The starting design was a 63-residue helical minibinder directed at an HPr domain-containing protein from Collinsella.

Target sequence: MLAACRAMGRGRAVELRRCRVVITFSHTITTPQGLHARPVVVICRAVLDHLSSVSVQLGERGASGSDMVGLMGLDGRGGDTLTFTIDGPDEHEVATEIRAICTQML

Starting design: SEYVERLEALIESAEERGYLDSDDRQILDFFKENIEKNEDNKELSEELFKFAERFIEELEANQ

The predicted pose of the binder on its target:
Amino acid sequence: MLAACRAMGRGRAVELRRCRVVITFSHTITTPQGLHARPVVVICRAVLDHLSSVSVQLGERGASGSDMVGLMGLDGRGGDTLTFTIDGPDEHEVATEIRAICTQML
Amino acid sequence: SEYVERLEALIESAEERGYLDSDDRQILDFFKENIEKNEDNKELSEELFKFAERFIEELEANQ
């Protein structure tokens, strides 16, 4: 959305983009059901309701947080560690929601 | 698409039998929305439907 405009806007808009950092955190799954349909849908809804991009990694496998089939395909099980990378204008809000989802359902 | 109609029927049946709370209904509606968005992709629609069907089956099993 604003990325192309900021790229054209020379140094001042570009400087604002350089100040943005991504949020990365990990969660180790503690539930026997693992990363099943319920937590996947709740994560996907949270991501789609916000502006930030979310990437989810399990070892070498990854999926977009907005990709329901991809998230199910990670096959996260108890003991597996998920790593979330969140990048966008509302990344702190999204990270807070995803952490809560992980604590409550994973 | 046929998967949307089939999922709607499953949701209605589960709701009538009383094991579908409001959170579970929202989850199933989200599956339905995703199938609707991807109706041109039959493989994806089928995969989404199978996940939703399994979710309903698990709700039934946990009653």
């Amino acid at each position: 959305m604003l990325a192309a405009c900021r790229a054209m806007g020379r140094g001042r808009a570009v400087e604002l983009r350089r100040c943005r950092v991504v949020i990365t955190f990990s969660h180790t799954i503690t539930t026997p059901q693992g990363l099943h349909a319920r937590p996947v849908v709740v994560i996907c809804r949270a991501v789609l309701d916000h502006l930030s991009s979310v990437s989810v990694q399990l070892g070498e496998r990854g999926a977009s947080g907005s990709d329901m089939v991809g998230l199910m395909g990670l096959d996260g099980r108890g003991g597996d560690t998920l790593t979330f990378t969140i990048d966008g204008p509302d990344e702190h809000e999204v990270a807070t929601e995803i952490r809560a989802i992980c604590t409550q359902m994973l | 698409s046929e998967y949307v109609e089939r999922l709607e029927a499953l949701i209605e049946s589960a709701e009538e039998r009383g094991y579908l709370d409001s959170d579970d209904r929202q989850i199933l509606d989200f599956f339905k929305e995703n199938i609707e968005k991807n109706e041109d992709n039959k493989e994806l629609s089928e995969e989404l439907f199978k996940f939703a069907e399994r979710f309903i089956e698990e709700l039934e099993a946990n009653q």

The binder faced the target with its second and third helices. From helix 2, I27, F30 and F31 gathered around the target's V41, while D24 formed a salt bridge with the target's R38. From helix 3, L44, E47, L48 and F51 surrounded the target's V69, and F55 lay against its A37 and R38. Every structure and effect described here came from a computed model of the interface, not from measurement.

## Step 1: D24W and F30I

Together, D24W and F30I underperformed the starting design in silico. D24 had paired with the target's R38, and the F30 ring had spanned its V41, C44, R45, L48 and M68. The variant could not be placed reliably on the target. Losing either the charge or the broad aromatic surface could have been responsible.

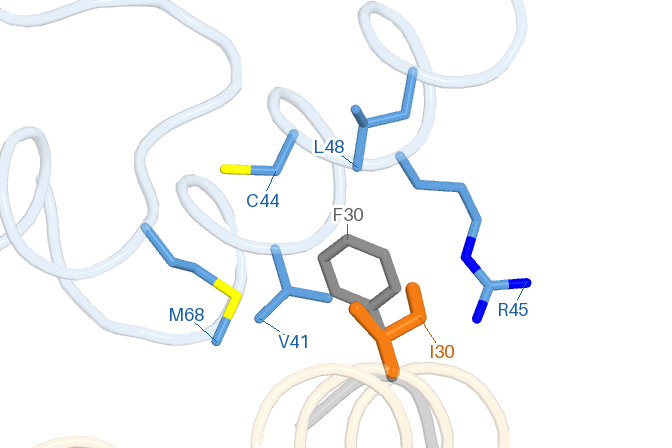
F30I overlaid on the earlier pose near target V41, C44, R45, L48 and M68, with the old side chain gray, the new one orange and target residues blue. Throughout, dashed lines are the polar contacts of just the one model drawn; the discussion ignores those that don't recur across predictions.

## Step 2: F55W

Predicted binding was weaker with F55W. The phenylalanine in helix 3 had rested against the target's A37 and R38, but with tryptophan the binder's position became uncertain. The larger double ring may have been too bulky for this spot.

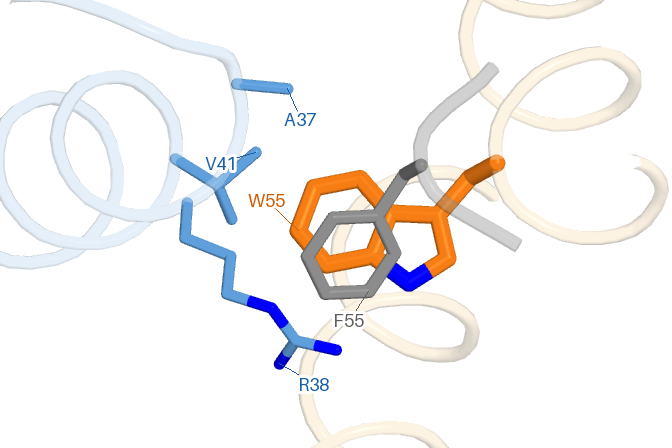
F55W beside target A37, R38 and V41.

## Step 3: F51L and F55Y

Combining F51L with F55Y left predicted binding about the same, and neither was kept. Leucine reached the target's V69 and M72 just as F51 had, while Y55 held on to A37 but no longer met R38. Both positions seemed to allow some variation, although opposing effects could have cancelled.

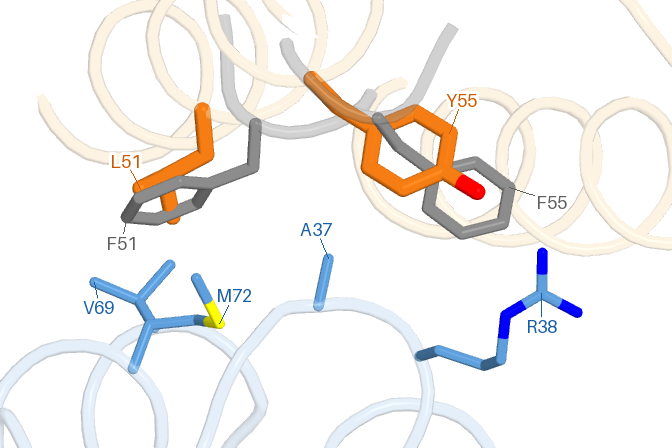
F51L and F55Y with target A37, R38, V69 and M72.

## Step 4: F30N

On its own, F30N gave weaker predicted binding. A small polar amide replaced the ring that had covered the target from V41 across to M68, and no dependable binding arrangement emerged. This single substitution suggested that the largely nonpolar patch needed a large hydrophobic partner.

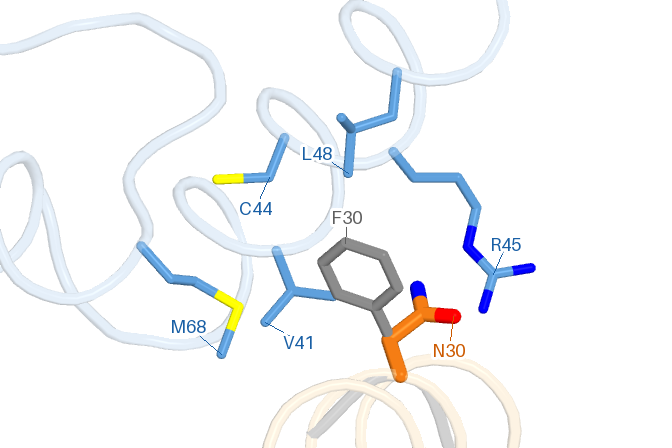
F30N overlaid on the earlier pose, with target V41, C44, R45, L48 and M68.

## Step 5: Q26L, F30E and F31Q

The variant carrying Q26L, F30E and F31Q underperformed in silico. Q26 had only grazed the target's R45, whereas F31 had lain against A37, V41 and M68, next to F30. With both rings exchanged for polar groups, the model could not settle on a complex. Lost hydrophobic contact was the likely cause, despite the nearby R45 that glutamate might have paired with.

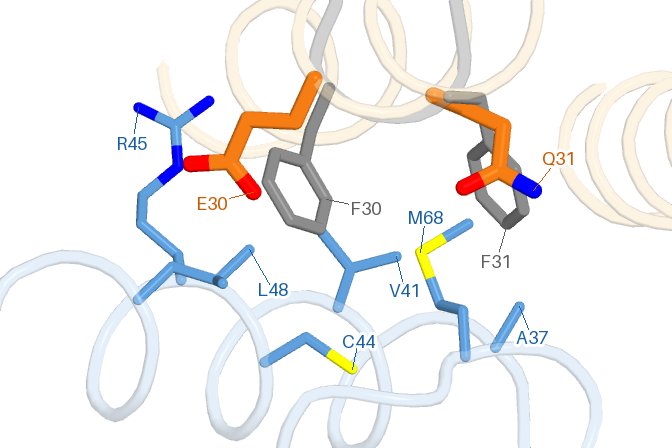
F30E and F31Q overlaid on the earlier pose, with target A37, V41, C44, R45, L48 and M68.

## Step 6: I27V and F55W

Pairing I27V with F55W weakened predicted binding. I27 had touched the target's R38 and V41, and F55 its A37 and R38, but the variant's placement was unreliable. F55W had done the same alone, so little could be learned about valine except that it offered no rescue.

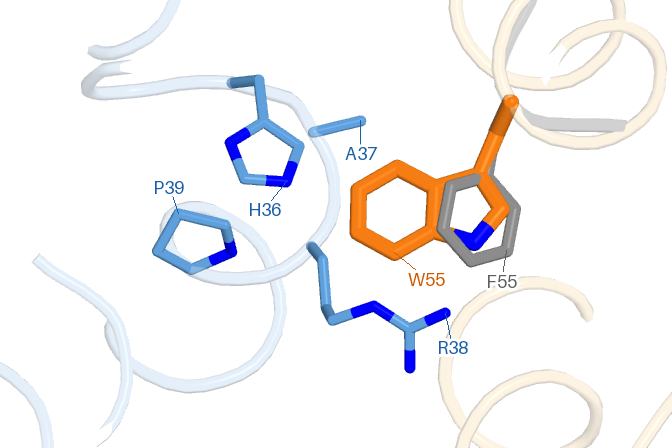
F55W overlaid on the earlier pose, with target H36, A37, R38 and P39.

## Step 7: D24E, F30V and F31M

D24E, F30V and F31M together underperformed the running best in silico. Glutamate preserved the charge that had faced the target's R38, and valine and methionine kept the side chains near V41 and M68 nonpolar. Even so, the docking was uncertain. Size and shape probably mattered too, though no one substitution could be blamed.

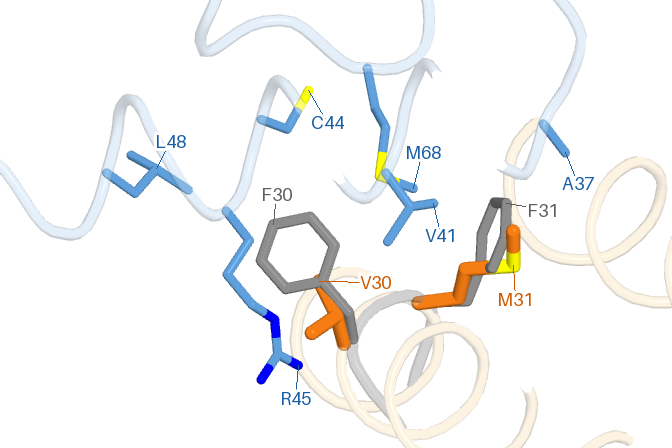
F30V and F31M overlaid on the earlier pose, with target A37, V41, C44, R45, L48 and M68.

## Step 8: F51Y

With F51Y, predicted binding was far stronger, and this variant became the running best. F51 had contacted the target's V69 and M72, while tyrosine showed a consistent contact only with M72. The contacts therefore did not explain the gain. Tyrosine keeps the ring and adds a hydroxyl, which may have suited a partly exposed position.

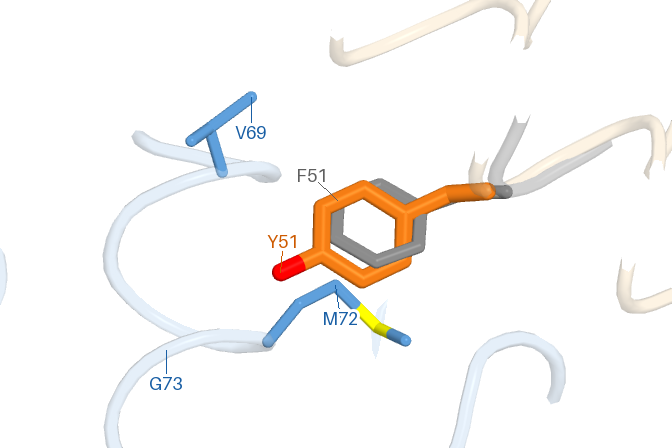
F51Y beside target V69, M72 and G73.

## Step 9: N34M

N34M outperformed the running best in silico and was carried forward. The asparagine in helix 2 had touched the target's M68, and methionine kept that contact while also reaching L48. A longer, flexible, nonpolar side chain plausibly matched these hydrophobic neighbors better than an amide did.

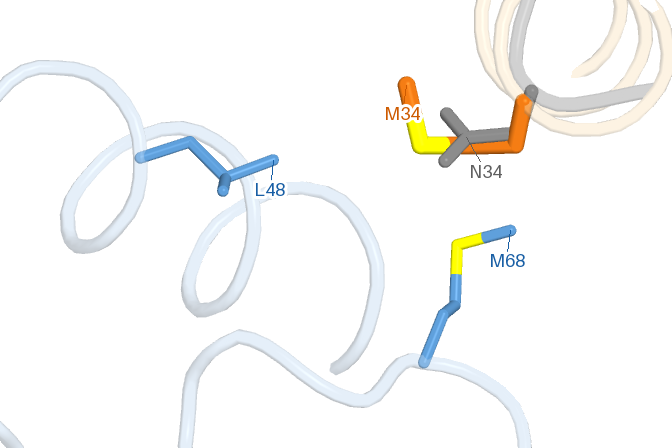
N34M beside target L48 and M68.

## Step 10: I27T and L44S

I27T with L44S made no appreciable difference to predicted binding, so the running best stood. Threonine stayed against the target's V41 and exchanged isoleucine's contact with R38 for one with A37. Serine only brushed the target's V69, which L44 had leaned on, and the binder's F55 lost touch with R38. A gain at one position could have masked a loss at the other.

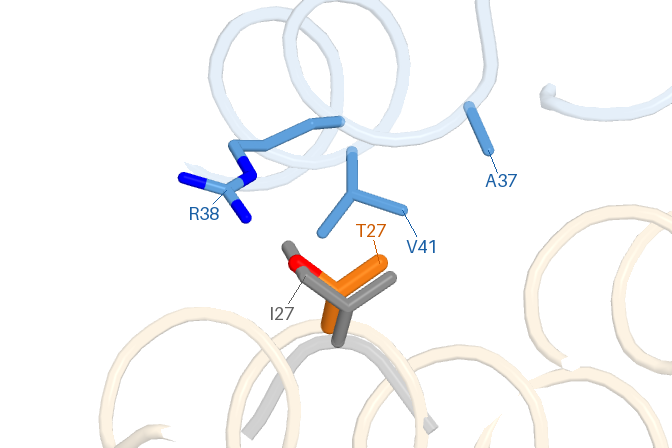
I27T beside target A37, R38 and V41.

## Step 11: E33Y and F55G

Predicted binding weakened when E33Y was combined with F55G. Neither residue at position 33 engaged the target consistently. Glycine gave up the contacts of F55 with the target's A37 and R38, although the binder's F31 gained one with M72. F55G was the likelier cause, since glycine both removes the side chain and tends to destabilize helices.

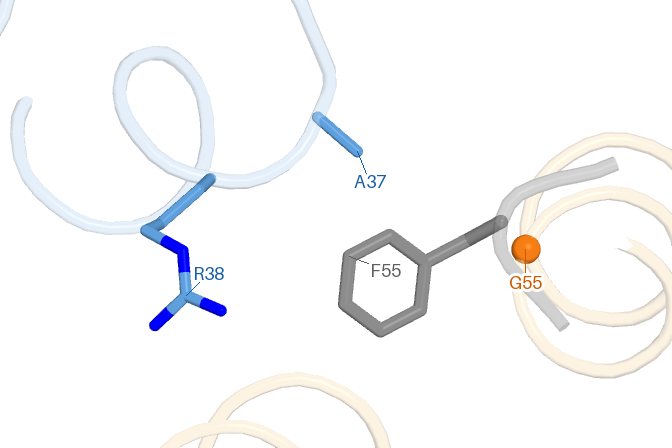
F55G beside target A37 and R38.

## Step 12: E8K, Y19W and I27T

The combination of E8K, Y19W and I27T outperformed the running best in silico, and all three were retained. Position 8 in helix 1 and position 19 in a loop made no lasting contact with the target, before or after. T27 again met the target's A37 and V41, and F55 again parted from R38. This time the binder's D23 lay against R38 and formed a salt bridge with it. That pairing may have explained the gain, but no single substitution could be credited.

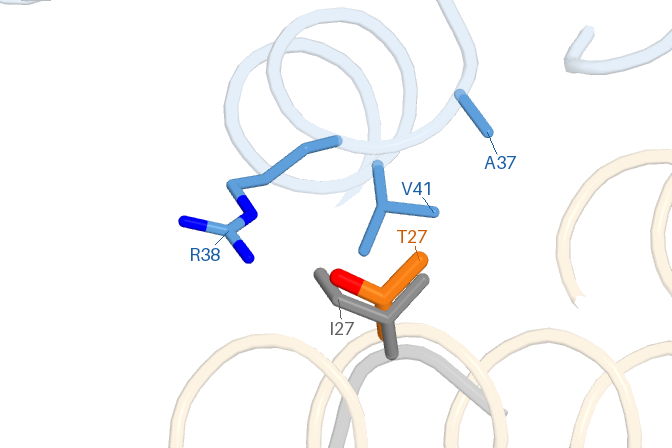
I27T with target A37, R38 and V41.

## Step 13: D24S and F55S

D24S plus F55S gave weaker predicted binding. Serine at position 24 lost the salt bridge to the target's R38, and serine at 55 scarcely reached A37, where the ring had rested. The remaining acid at position 23 was evidently not enough to offset these changes, whose separate costs were unknown.

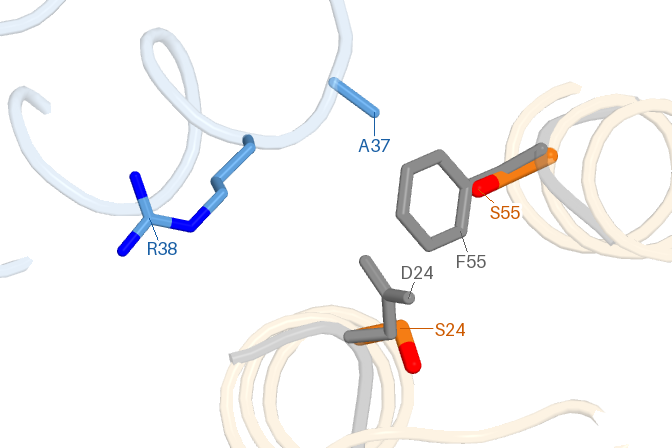
F55S and D24S near target A37 and R38.

## Step 14: D23W, F30E and F31I

Predicted binding was far weaker with D23W, F30E and F31I. The substitutions removed the salt bridge from D23 to the target's R38, put a charge where F30 had covered V41, C44, R45 and M68, and took away the F31 ring beside A37, V41 and M68. No trustworthy complex was found, probably because both the charged and hydrophobic parts of the interface were disturbed.

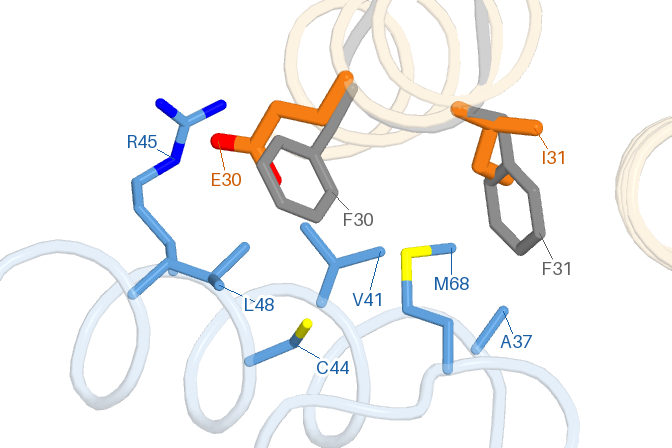
F30E and F31I overlaid on the earlier pose, with target A37, V41, C44, R45, L48 and M68.

## Step 15: E16S and F55H

E16S and F55H strengthened predicted binding, and the pair joined the running best. Position 16 in helix 1 had no regular contact with the target in either form, and histidine touched the target's A37 as phenylalanine had. The contacts left the gain unexplained. A compact, more polar ring may have suited position 55, but a contribution from E16S could not be excluded.

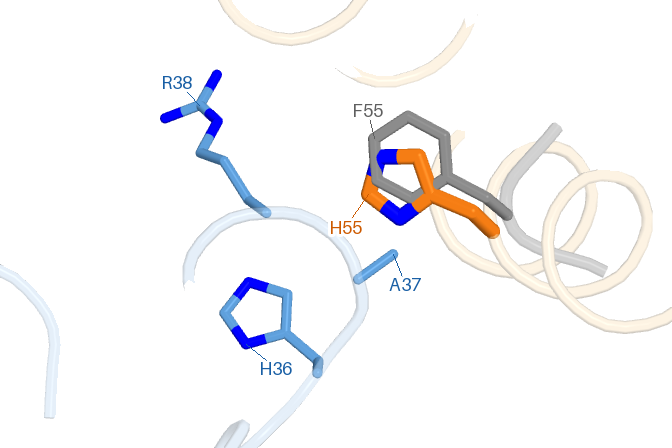
F55H beside target H36, A37 and R38.

## Step 16: E5D

Predicted binding was essentially unchanged by E5D, which was not adopted. The substitution shortened an acidic side chain in helix 1 that lay away from the target, leaving its charge intact and the interface apparently unaffected.

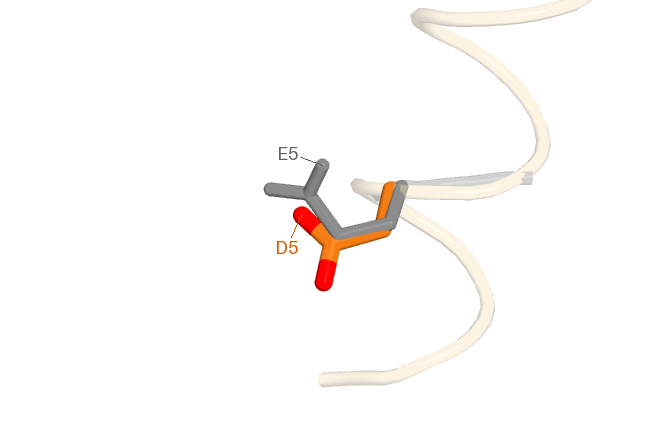
E5D, with no target residue near enough to be drawn.

## Step 17: Y51I

Y51I underperformed the running best in silico, so tyrosine stayed. In the running best, Y51 by then touched both V69 and M72 of the target, and isoleucine did the same. Elsewhere, the binder's M34 regained a contact with L48 that had lapsed, while its L44 lost V69. These shifts gave no clear explanation, but the result agreed with step 8 in favoring tyrosine over a purely nonpolar side chain.

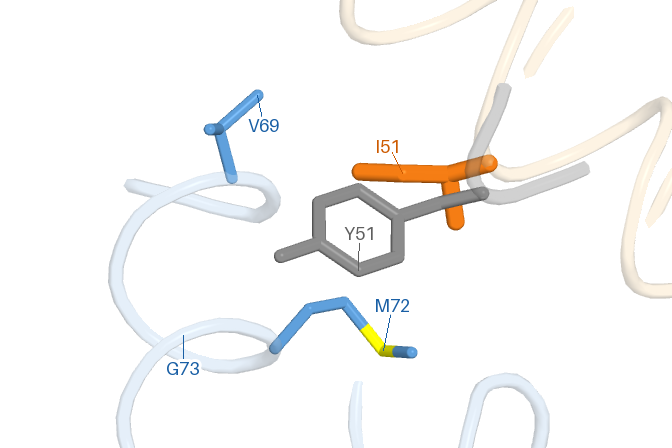
Y51I beside target V69, M72 and G73.

## The final design and what the target favors

The overall best was the design from step 15, carrying E8K, E16S, Y19W, I27T, N34M, F51Y and F55H. It far outperformed the starting design in silico, and its interface was modelled with confidence.

Final design: SEYVERLKALIESAESRGWLDSDDRQTLDFFKEMIEKNEDNKELSEELFKYAERHIEELEANQ

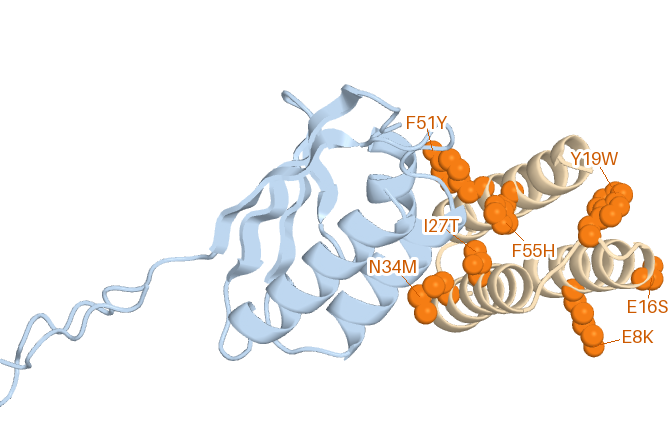
The whole final complex, with the target pale blue, the binder pale orange and the side chains that differ from the start shown as orange spheres.

The predictions favored a hydrophobic center on binder helix 2, with F30 and F31 covering the target's V41 and M68, and M34 adding nonpolar contact at M68. Every variant that replaced F30 lost a reliable placement, while F31 was never changed without it. Beside this center, they favored acidic side chains around the target's R38, which formed salt bridges with the binder's D21, D23 and D24 in the final model. The smaller T27 fitted against the target's A37 and V41, although its own effect was never isolated.

On helix 3, the binder's L44, E47 and L48 lay around the target's V69, and the clearest preference was for tyrosine at position 51, against M72. Position 55, facing the target's A37, appeared to suit a single ring, with histidine present in the best design. The predictions argued against tryptophan there and against replacing F30 or Y51. With less certainty, because other substitutions came along, they also argued against glycine or serine at 55 and against removing the acids that faced R38.